# Designing an antibody against a glyoxalase

The target is a glyoxalase from Alphaproteobacteria, possibly one domain of the full protein. Its site spans an acidic helix and neighbouring strands and loops.

Target sequence: MPNAKPTVTKFQGARLIPNLVYHDADEAIIWLDRAFGFTVLLRVEGEGGRIDHAQLVRGEMMIMLSSTRDDAYGKNFDTPKVAGISTQGAYIIVEDVAAAYERALAAGAQAIMPLRTQDYGGEGFTVSDPEGHIWSFGDYDPWV

Starting antibody Fv: VH: QVQLQQSGADLVRPGASVKLSCTASGFTYKYFRIHWVKQRPEQGLEWIGRISLYFGTIKYAPKFQDKATLTADTSSNTAYLQLSSLTSEDTAVYYCGRRTILDSWGQGTTLTVSS VL: DIVMTQSQKLMSTSVGDRVSITCKASQIVNIMLAWYQQKPGQSPKPLIYLASTRFTGVPDRFTGSGSGTDFTLTINNVQSDDLADYFCLQNYWYPLTFGAGTKLELK

Predicted starting complex, target first:
């Protein structure tokens, strides 16, 4: 369908949703709000105080997270802090990159790449969260 | 159901140190934090700090950073609060609590600092 | 440090009444606000977290509301067993901070 424009769908938000695991998912829910403005929409408590599923939103963006699991499915996932490295990160488009950077650092994010201007213009930074997940922010909008 | 069992009441002299314990049981998910809270009648509840039971990472409230030392023994699921250079201002009930939402509280340990 | 203010230190009520206890944060804490009940000689008992979510086993006559800086714990159809101290906790910013408490007693 080479000429079809995207139409407005029935979905009101992002269709790609990162799904992360945390050892201390309770703290992660609070921290991601404080650091990045992702506010809990849904929280499903599991047995023993684990988080079976959580959904955090910021505008039309969502992230999903859960506590780690020791079953066969869950052993495919762990945190970068335990694994020693991350194999992915998220890129979040924001208008005020400097304010986002200050907010992230005030919450205790660790800078991997401090706020700087980019070769292609604009600003960006990359931080890790307390369990080692990688988050990049910038005002570069690849859709425009 | 998660239970937090704290060590018994203690009477100590000024200048001494004391180590209070909090043992967790009845949980099925081990990756949680133990928080410590001080309660005095006229000063209310004050958060001291927390420790990740599994990973050992610690956060202190600034006013307790030179007073309190948090440790943990993962083999016994026990968190410890050590208080140093005790004064009458350390006379209080000390609670431990599980998770940042404090969904479980220990029974409290009464510490009396008296000459 | 975030100051949590419970402006009413003491509230008198009657069994069957509806009571509202307030808590105000000195800075925005979004919905990261919890409520606890404490009776003399006992440890605190959890009531509400995330501003409005009841802990398991808490009767539905306890409701929490609010976001940002202004929060309310409402007790409908007060029972004699509800006579206790009530305090809020913000767990958005470190250090965690508590309100000074509101004592609920019979008229």
């Amino acid at each position: 369908m080479p000429n079809a424009k995207p139409t407005v769908t029935k979905f009101q938000g992002a269709r790609l949703i990162p799904n992360l695991v945390y050892h201390d998912a309770d703290e992660a829910i609070i921290w991601l709000d404080r650091a990045f403005g992702f506010t809990v929409l849904l929280r499903v408590e599991g047995e023993g105080g684990r988080i079976d599923h959580a959904q955090l939103v910021r505008g039309e963006m969502m992230i999903m997270l859960s506590s780690t699991r020791d079953d066969a499915y869950g052993k495919n996932f762990d945190t970068p802090k335990v694994a020693g490295i991350s194999t992915q990160g998220a890129y979040i488009i924001v208008e005020d990159v400097a304010a986002a950077y200050e907010r992230a650092l005030a919450a205790g994010a660790q800078a991997i790449m401090p706020l700087r201007t980019q070769d292609y213009g604009g600003e960006g930074f990359t931080v890790s969260d307390p369990e080692g997940h990688i988050w990049s922010f910038g005002d570069y909008d690849p859709w425009v | 159901q998660v239970q937090l069992q704290q060590s018994g009441a203690d009477l100590v002299r000024p200048g001494a140190s004391v180590k209070l314990s909090c043992t967790a049981s009845g949980f099925t998910y081990k990756y949680f934090r133990i928080h410590w809270v001080k309660q005095r009648p006229e000063q209310g509840l004050e958060w001291i700090g927390r420790i990740s039971l599994y990973f050992g990472t610690i956060k202190y409230a600034p006013k307790f950073q030179d007073k309190a030392t948090l440790t943990a023994d993962t083999s016994s699921n026990t968190a410890y609060l050590q208080l140093s250079s005790l004064t009458s201002e350390d006379t209080a009930v000390y609670y431990c609590g599980r998770r940042t939402i404090l969904d479980s509280w220990g029974q409290g340990t009464t510490l009396t600092v008296s000459s | 440090d975030i100051v949590m203010t419970q402006s009413q230190k003491l509230m008198s009520t009657s069994v069957g009444d509806r009571v509202s206890i307030t808590c105000k944060a000195s800075q925005i804490v979004n919905i990261m606000l919890a409520w606890y009940q404490q009776k003399p000689g006992q440890s605190p008992k959890p009531l509400i977290y995330l501003a409005s979510t009841r802990f398991t086993g808490v009767p539905d006559r306890f409701t929490g509301s609010g976001s940002g800086t202004d929060f309310t714990l409402t007790i409908n159809n007060v029972q004699s067993d509800d006579l206790a101290d009530y305090f809020c906790l913000q767990n958005y910013w470190y250090p965690l901070t508590f309100g000074a408490g509101t004592k609920l007693e019979l008229k």

H: and L: mark the antibody's heavy and light chains, each numbered sequentially; unprefixed residues belong to the target. All structures and binding effects here come from computation, not from measurement. Each mutant is built on and compared with the best design so far, the template, which changes only where stated.

## 1. H:Arg33Gln/L:Leu50Trp

What follows from removing a charge in CDR-H1 and enlarging CDR-L2? The mutant is predicted to bind better and becomes the template. H:Gln33 replaces salt bridges to Asp24 and Glu27 with a hydrogen bond to Asp24. L:Trp50 lies against Arg43, whereas leucine touched Val40, and L:Tyr49 and L:Thr53 gain hydrogen bonds to Glu45 and Arg43. These gains may outweigh the lost salt bridges.

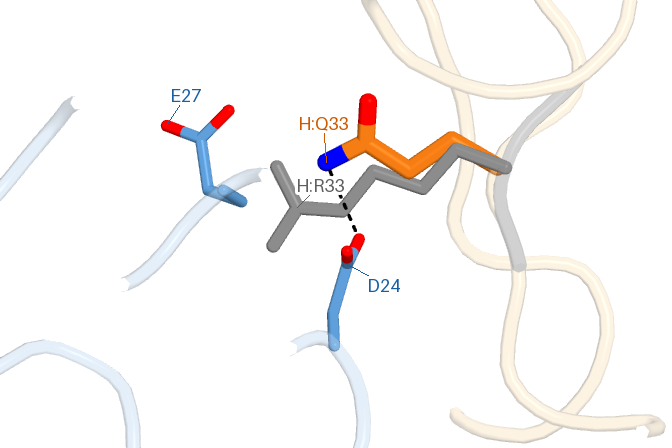
H:Arg33Gln beside Asp24 and Glu27, with the old side chain gray, the new one orange and target residues blue. These views use one predicted model apiece and draw its polar contacts as dashes; only those that persist from model to model count as bonds in the text.

## 2. H:Tyr31Arg/H:Arg99Lys

Can CDR-H1 take an arginine while CDR-H3 trades one for lysine? The pair is predicted to be very damaging. H:Arg31 adds a hydrogen bond to His23. H:Lys99 keeps the Asp26 salt bridge but loses Glu45 and sits near positive Arg43. H:Arg98 also loses its bond to the Gly48 backbone, leaving several possible causes.

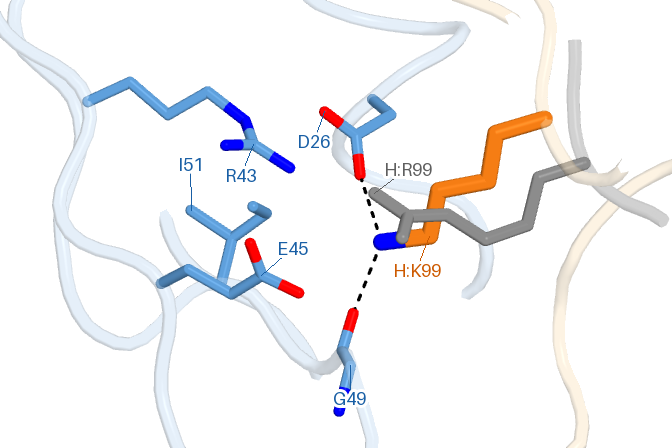
H:Arg99Lys with Asp26, Arg43, Glu45 and Gly49.

## 3. H:Tyr29Leu/L:Asn30Met

How do greasy side chains fare in each chain's first CDR? They are expected to hurt badly, and no reliable pose emerges. H:Tyr29 hydrogen-bonds to His23 and Thr68 and rests against Arg50 and Ser67, while L:Asn30 bonds to Asp33. Neither replacement can make those side-chain bonds.

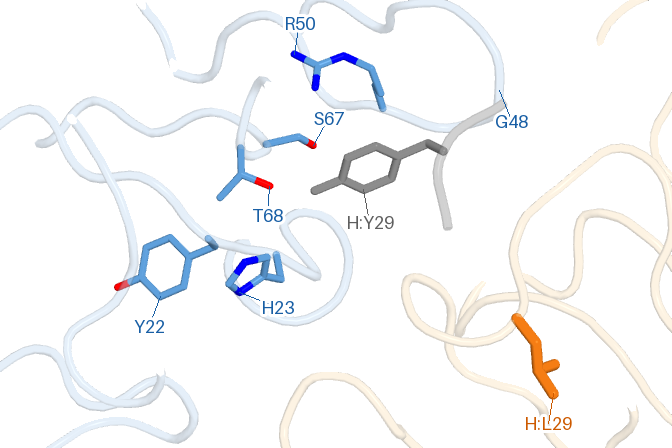
H:Tyr29Leu, overlaid on the template's pose, with His23, Arg50, Ser67 and Thr68.

## 4. H:Thr28Ile/H:Arg98Phe

What about hydrophobic residues in CDR-H1 and CDR-H3? This mutant is predicted to bind worse. Position H:28 only grazes the target either way, but H:Phe98 cannot donate arginine's hydrogen bond to the Gly48 backbone. The light chain's bonds to Arg43 and Glu45 also vanish, and new contacts from H:Phe27 apparently fail to compensate.

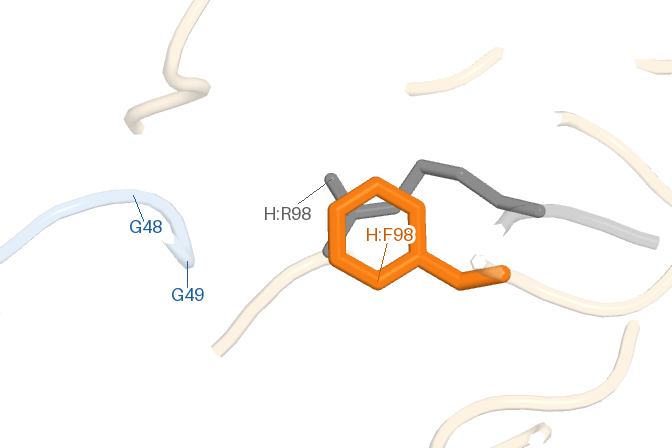
H:Arg98Phe near Gly48 and Gly49.

## 5. H:Arg99Thr/L:Tyr49His

Will smaller polar residues serve in CDR-H3 and the light framework? The change is predicted to be severely harmful, leaving the pose uncertain. Threonine cannot reproduce the H:Arg99 salt bridges to Asp26 and Glu45, and histidine may not reach Glu45 as L:Tyr49 does. Either loss could be responsible.

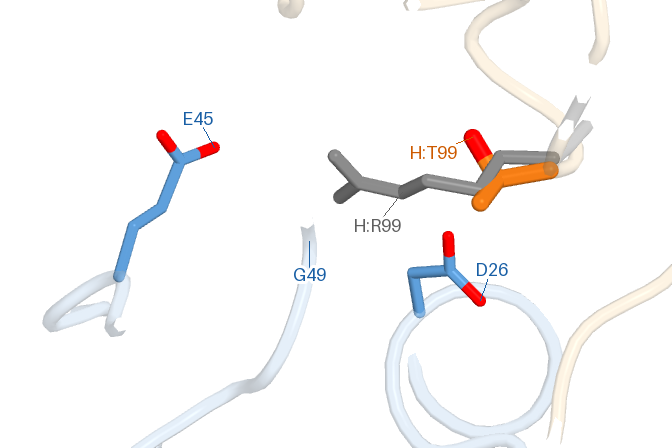
H:Arg99Thr with Asp26, Glu45 and Gly49.

## 6. H:Thr100Ser/L:Trp50Leu

Suppose CDR-H3 loses a methyl group and CDR-L2 regains leucine? The combination is predicted to be harmless, with no clear gain. H:Ser100 trades contact with Asp26 for hydrogen bonds to Glu27. Leucine still touches Arg43, but L:Thr53 loses its bond there, so gains and losses may cancel.

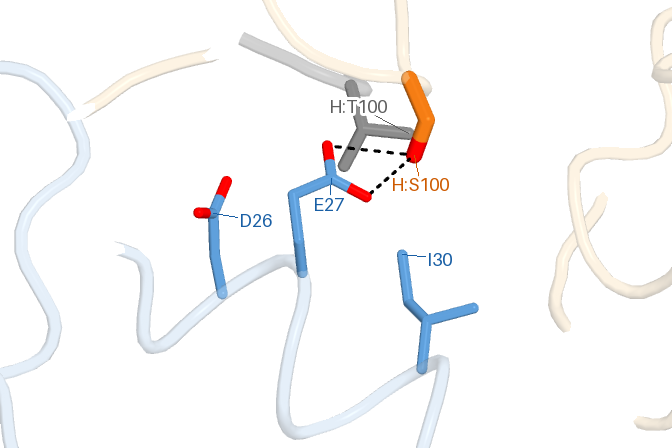
H:Thr100Ser beside Asp26, Glu27 and Ile30.

## 7. H:Thr28Ala/L:Tyr92Phe

What happens when CDR-H1 and CDR-L3 each shed a hydroxyl? Predicted binding is much worse. L:Phe92 still lies against Asp33 and Arg34 but cannot hydrogen-bond to Asp33. H:Ala28 loses a marginal contact, and neighbouring H:Tyr29 loosens its hold on His23 and Thr68, hinting at a disturbed loop.

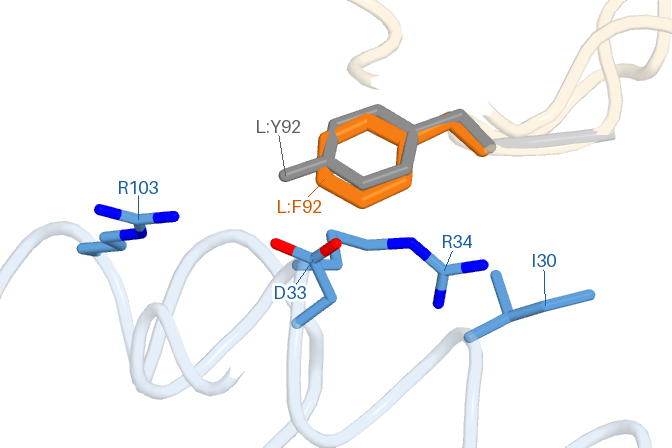
L:Tyr92Phe with Asp33 and Arg34.

## 8. H:Tyr31His/L:Trp93Gln

Can smaller polar residues replace aromatics in CDR-H1 and CDR-L3? Both together are predicted to be tolerated, leaving binding about level. H:His31 keeps the contact with His23 and adds a hydrogen bond, while L:Gln93 rests on Arg34 as tryptophan did. Neither contact seems to require the original ring.

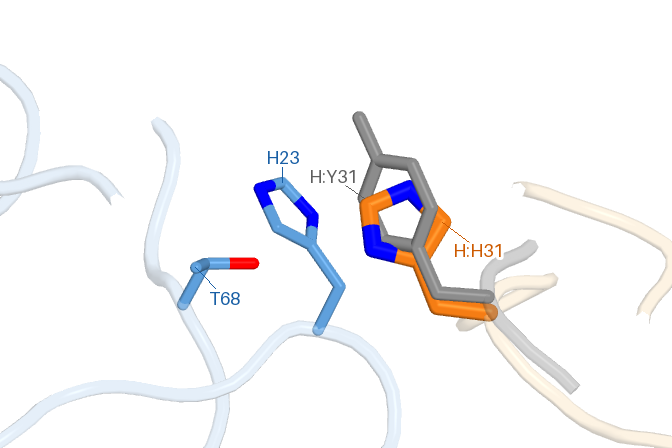
H:Tyr31His near His23 and Thr68.

## 9. L:Met32Phe/L:Tyr92Arg

How does a ring in CDR-L1 combine with a charge in CDR-L3? The predicted effect is neutral. L:Phe32 extends methionine's Ile30 contact to Asp33. L:Arg92 turns the hydrogen bond with Asp33 into a salt bridge, but approaches Arg103, where repulsion may offset the benefit.

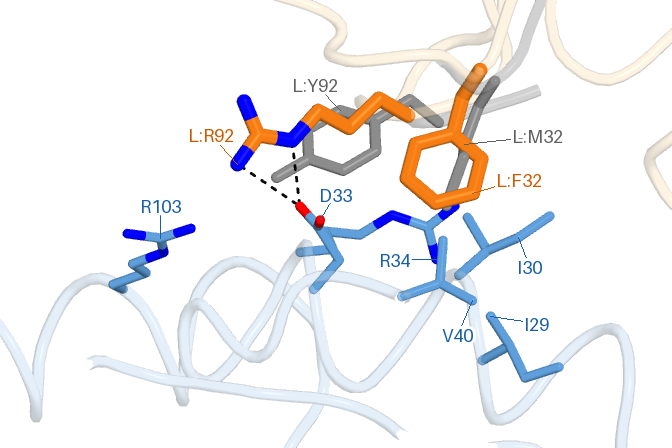
L:Met32Phe/L:Tyr92Arg among Ile30, Asp33, Arg34 and Arg103.

## 10. H:Tyr29Asp/L:Tyr92Phe

What if one tyrosine becomes acidic and another loses its hydroxyl? This is expected to hurt greatly, and no dependable pose is found. Aspartate could complement Arg50 but lacks the ring and reach that span His23, Ser67 and Thr68. Together with mutant 3, this casts suspicion on losing H:Tyr29, though L:Phe92 also forfeits a bond to Asp33.

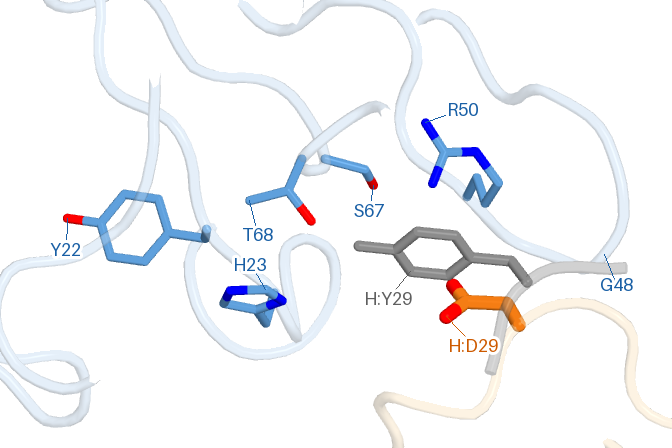
H:Tyr29Asp with His23, Arg50, Ser67 and Thr68.

## 11. H:Gln33Asn/L:Tyr92Phe

And the same phenylalanine with a shorter amide in CDR-H1? Binding is predicted to stay about the same. H:Asn33 preserves the Asp24 bond, H:Thr100 gains one to Glu27, and L:Phe92 still covers Asp33 and Arg34. The hydroxyl is dispensable here, suggesting that the heavy-chain mutations contributed to the losses in mutants 7 and 10.

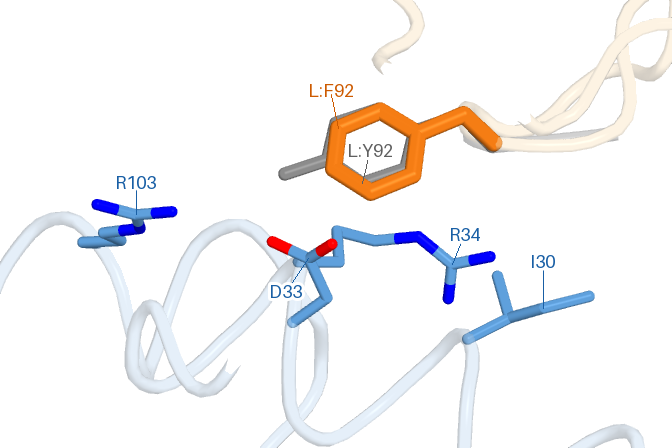
L:Tyr92Phe beside Ile30, Asp33 and Arg34.

## 12. H:Phe55Asp/L:Trp93Tyr

What does an acid in CDR-H2 do alongside a smaller ring in CDR-L3? The pair is predicted to be highly advantageous and becomes the template. H:Asp55 gives up contacts with His23 and Val82 for a salt bridge to Lys81. L:Tyr93 stays on Arg34, and L:Met32 and L:Trp50 add contacts along the helix. The charge pair is a plausible cause, although it is not tested alone.

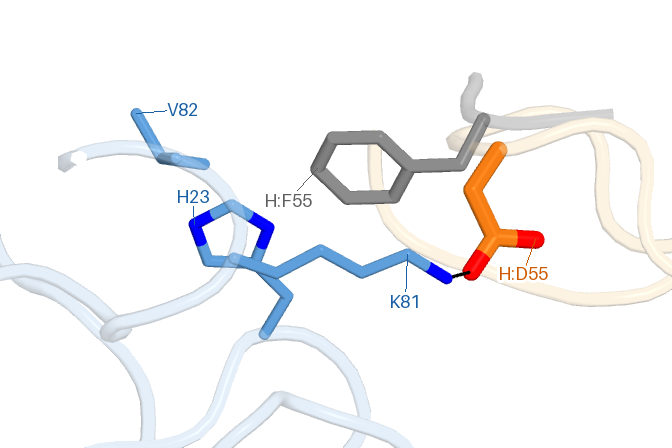
H:Phe55Asp with His23, Lys81 and Val82.

## 13. H:Arg50Trp/L:Tyr92Leu

Do hydrophobic replacements suit CDR-H2 and CDR-L3? These are predicted to be very harmful. H:Trp50 loses arginine's faint contact with Glu27, while L:Leu92 keeps its packing but lacks the Asp33 bond. Phenylalanine lacked that bond too, so the missing ring or the lost charge near Glu27 may matter more.

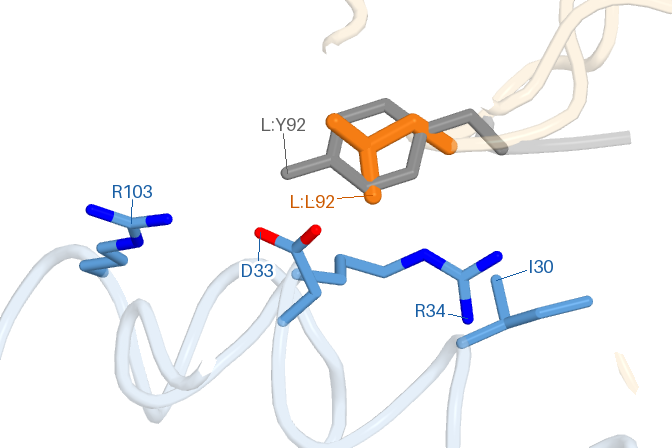
L:Tyr92Leu with Asp33 and Arg34.

## 14. H:Thr57Asp/H:Thr100Ser

What comes of pairing another CDR-H2 acid with serine in CDR-H3? The mutations are expected to help, and this mutant becomes the template. H:Ser100 again leaves Asp26 and bonds to Glu27 through side chain and backbone. Threonine at H:57 only brushed Lys81 and aspartate makes no lasting contact, so any benefit there may be longer-range attraction. H:Arg99 loses its Glu45 salt bridge, which is evidently not essential.

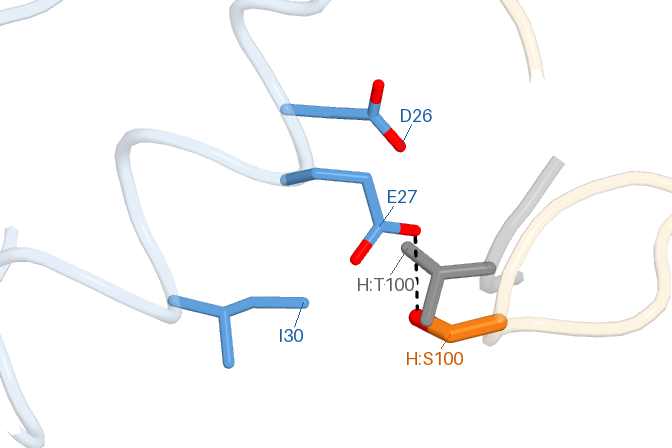
H:Thr100Ser with Asp26 and Glu27.

## 15. H:Tyr31Thr/H:Arg98Leu

Can CDR-H1 and CDR-H3 both take shorter residues? The mutant is predicted to bind far worse. H:Thr31 still touches His23 and bonds to its backbone, but H:Leu98 leaves the target. As in mutants 2 and 4, losing the Gly48 bond accompanies a decline, suggesting that this backbone needs a donor.

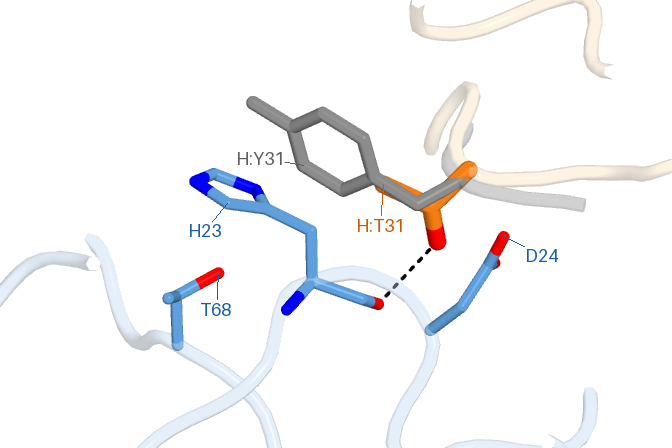
H:Tyr31Thr near His23, Asp24 and Thr68.

## 16. L:Tyr49Asp/L:Tyr92Leu

What if tyrosines in the light framework and CDR-L3 both go? Their replacement is predicted to be strongly damaging. L:Asp49 loses the hydrogen bond and packing with Glu45, which may repel it. L:Leu92 again keeps its packing without bonding to Asp33, so the blame cannot be divided.

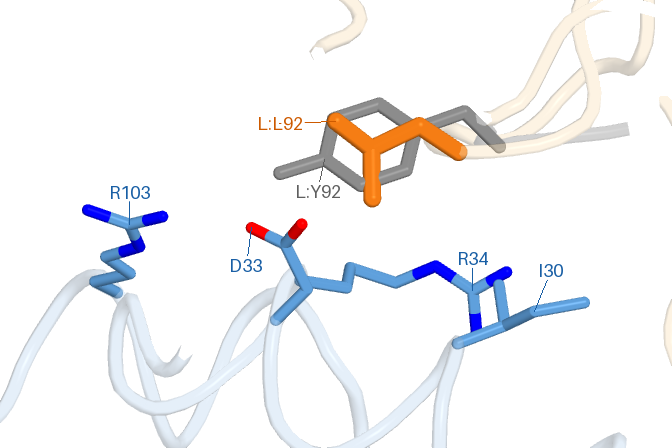
L:Tyr92Leu beside Ile30, Asp33 and Arg34.

## 17. H:Tyr31His/L:Tyr92Asn

How does histidine in CDR-H1 fare with asparagine in CDR-L3? Together they are expected to hurt considerably. H:His31 engages His23 as in the tolerated mutant 8. L:Asn92 retains only the backbone bond to Arg34, losing the Asp33 bond and its packing, which makes it the likelier cause.

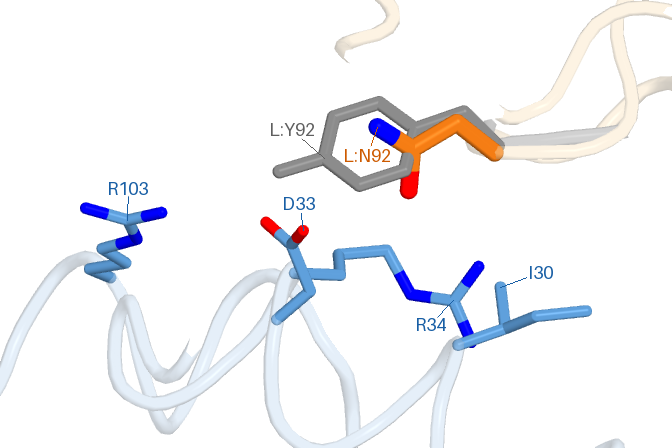
L:Tyr92Asn with Asp33 and Arg34.

## What the target wants

The best design is mutant 14, carrying H:Arg33Gln/H:Phe55Asp/H:Thr57Asp/H:Thr100Ser/L:Leu50Trp/L:Trp93Tyr. It is predicted to bind far better than the start, with a confidently modelled interface.

Final sequence: VH: QVQLQQSGADLVRPGASVKLSCTASGFTYKYFQIHWVKQRPEQGLEWIGRISLYDGDIKYAPKFQDKATLTADTSSNTAYLQLSSLTSEDTAVYYCGRRSILDSWGQGTTLTVSS VL: DIVMTQSQKLMSTSVGDRVSITCKASQIVNIMLAWYQQKPGQSPKPLIYWASTRFTGVPDRFTGSGSGTDFTLTINNVQSDDLADYFCLQNYYYPLTFGAGTKLELK

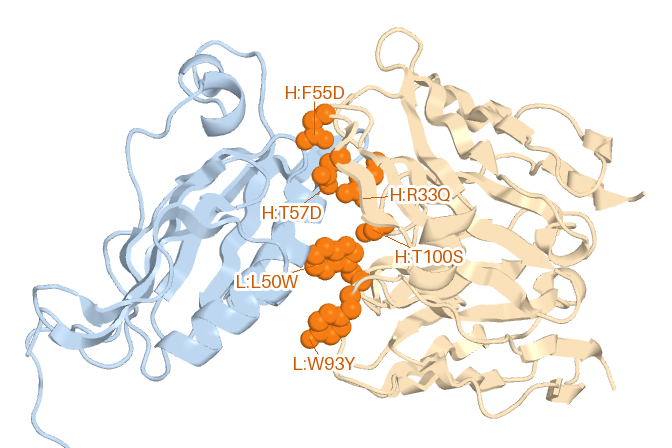
The final complex, with the target pale blue, the antibody pale orange and side chains that differ from the start as orange spheres.

Because mutations came in pairs, individual preferences remain inferences. In the heavy chain, the predictions favor tyrosine at H:29 between His23 and Thr68, arginine at H:98 for the Gly48 backbone, and arginine at H:99 for Asp26. They also favor an acid at H:55 facing Lys81, a small hydroxyl at H:100 for Glu27, and a neutral amide at H:33.

In the light chain, they favor tyrosine at L:49 for Glu45, a hydrophobic residue at L:50 against Arg43, and an aromatic ring or arginine at L:92 beside Asp33. Position L:93 appears more permissive. The changes to avoid are shrinking H:Tyr29, replacing the CDR-H3 arginines, putting an acid opposite Glu45, and placing leucine or asparagine at L:92.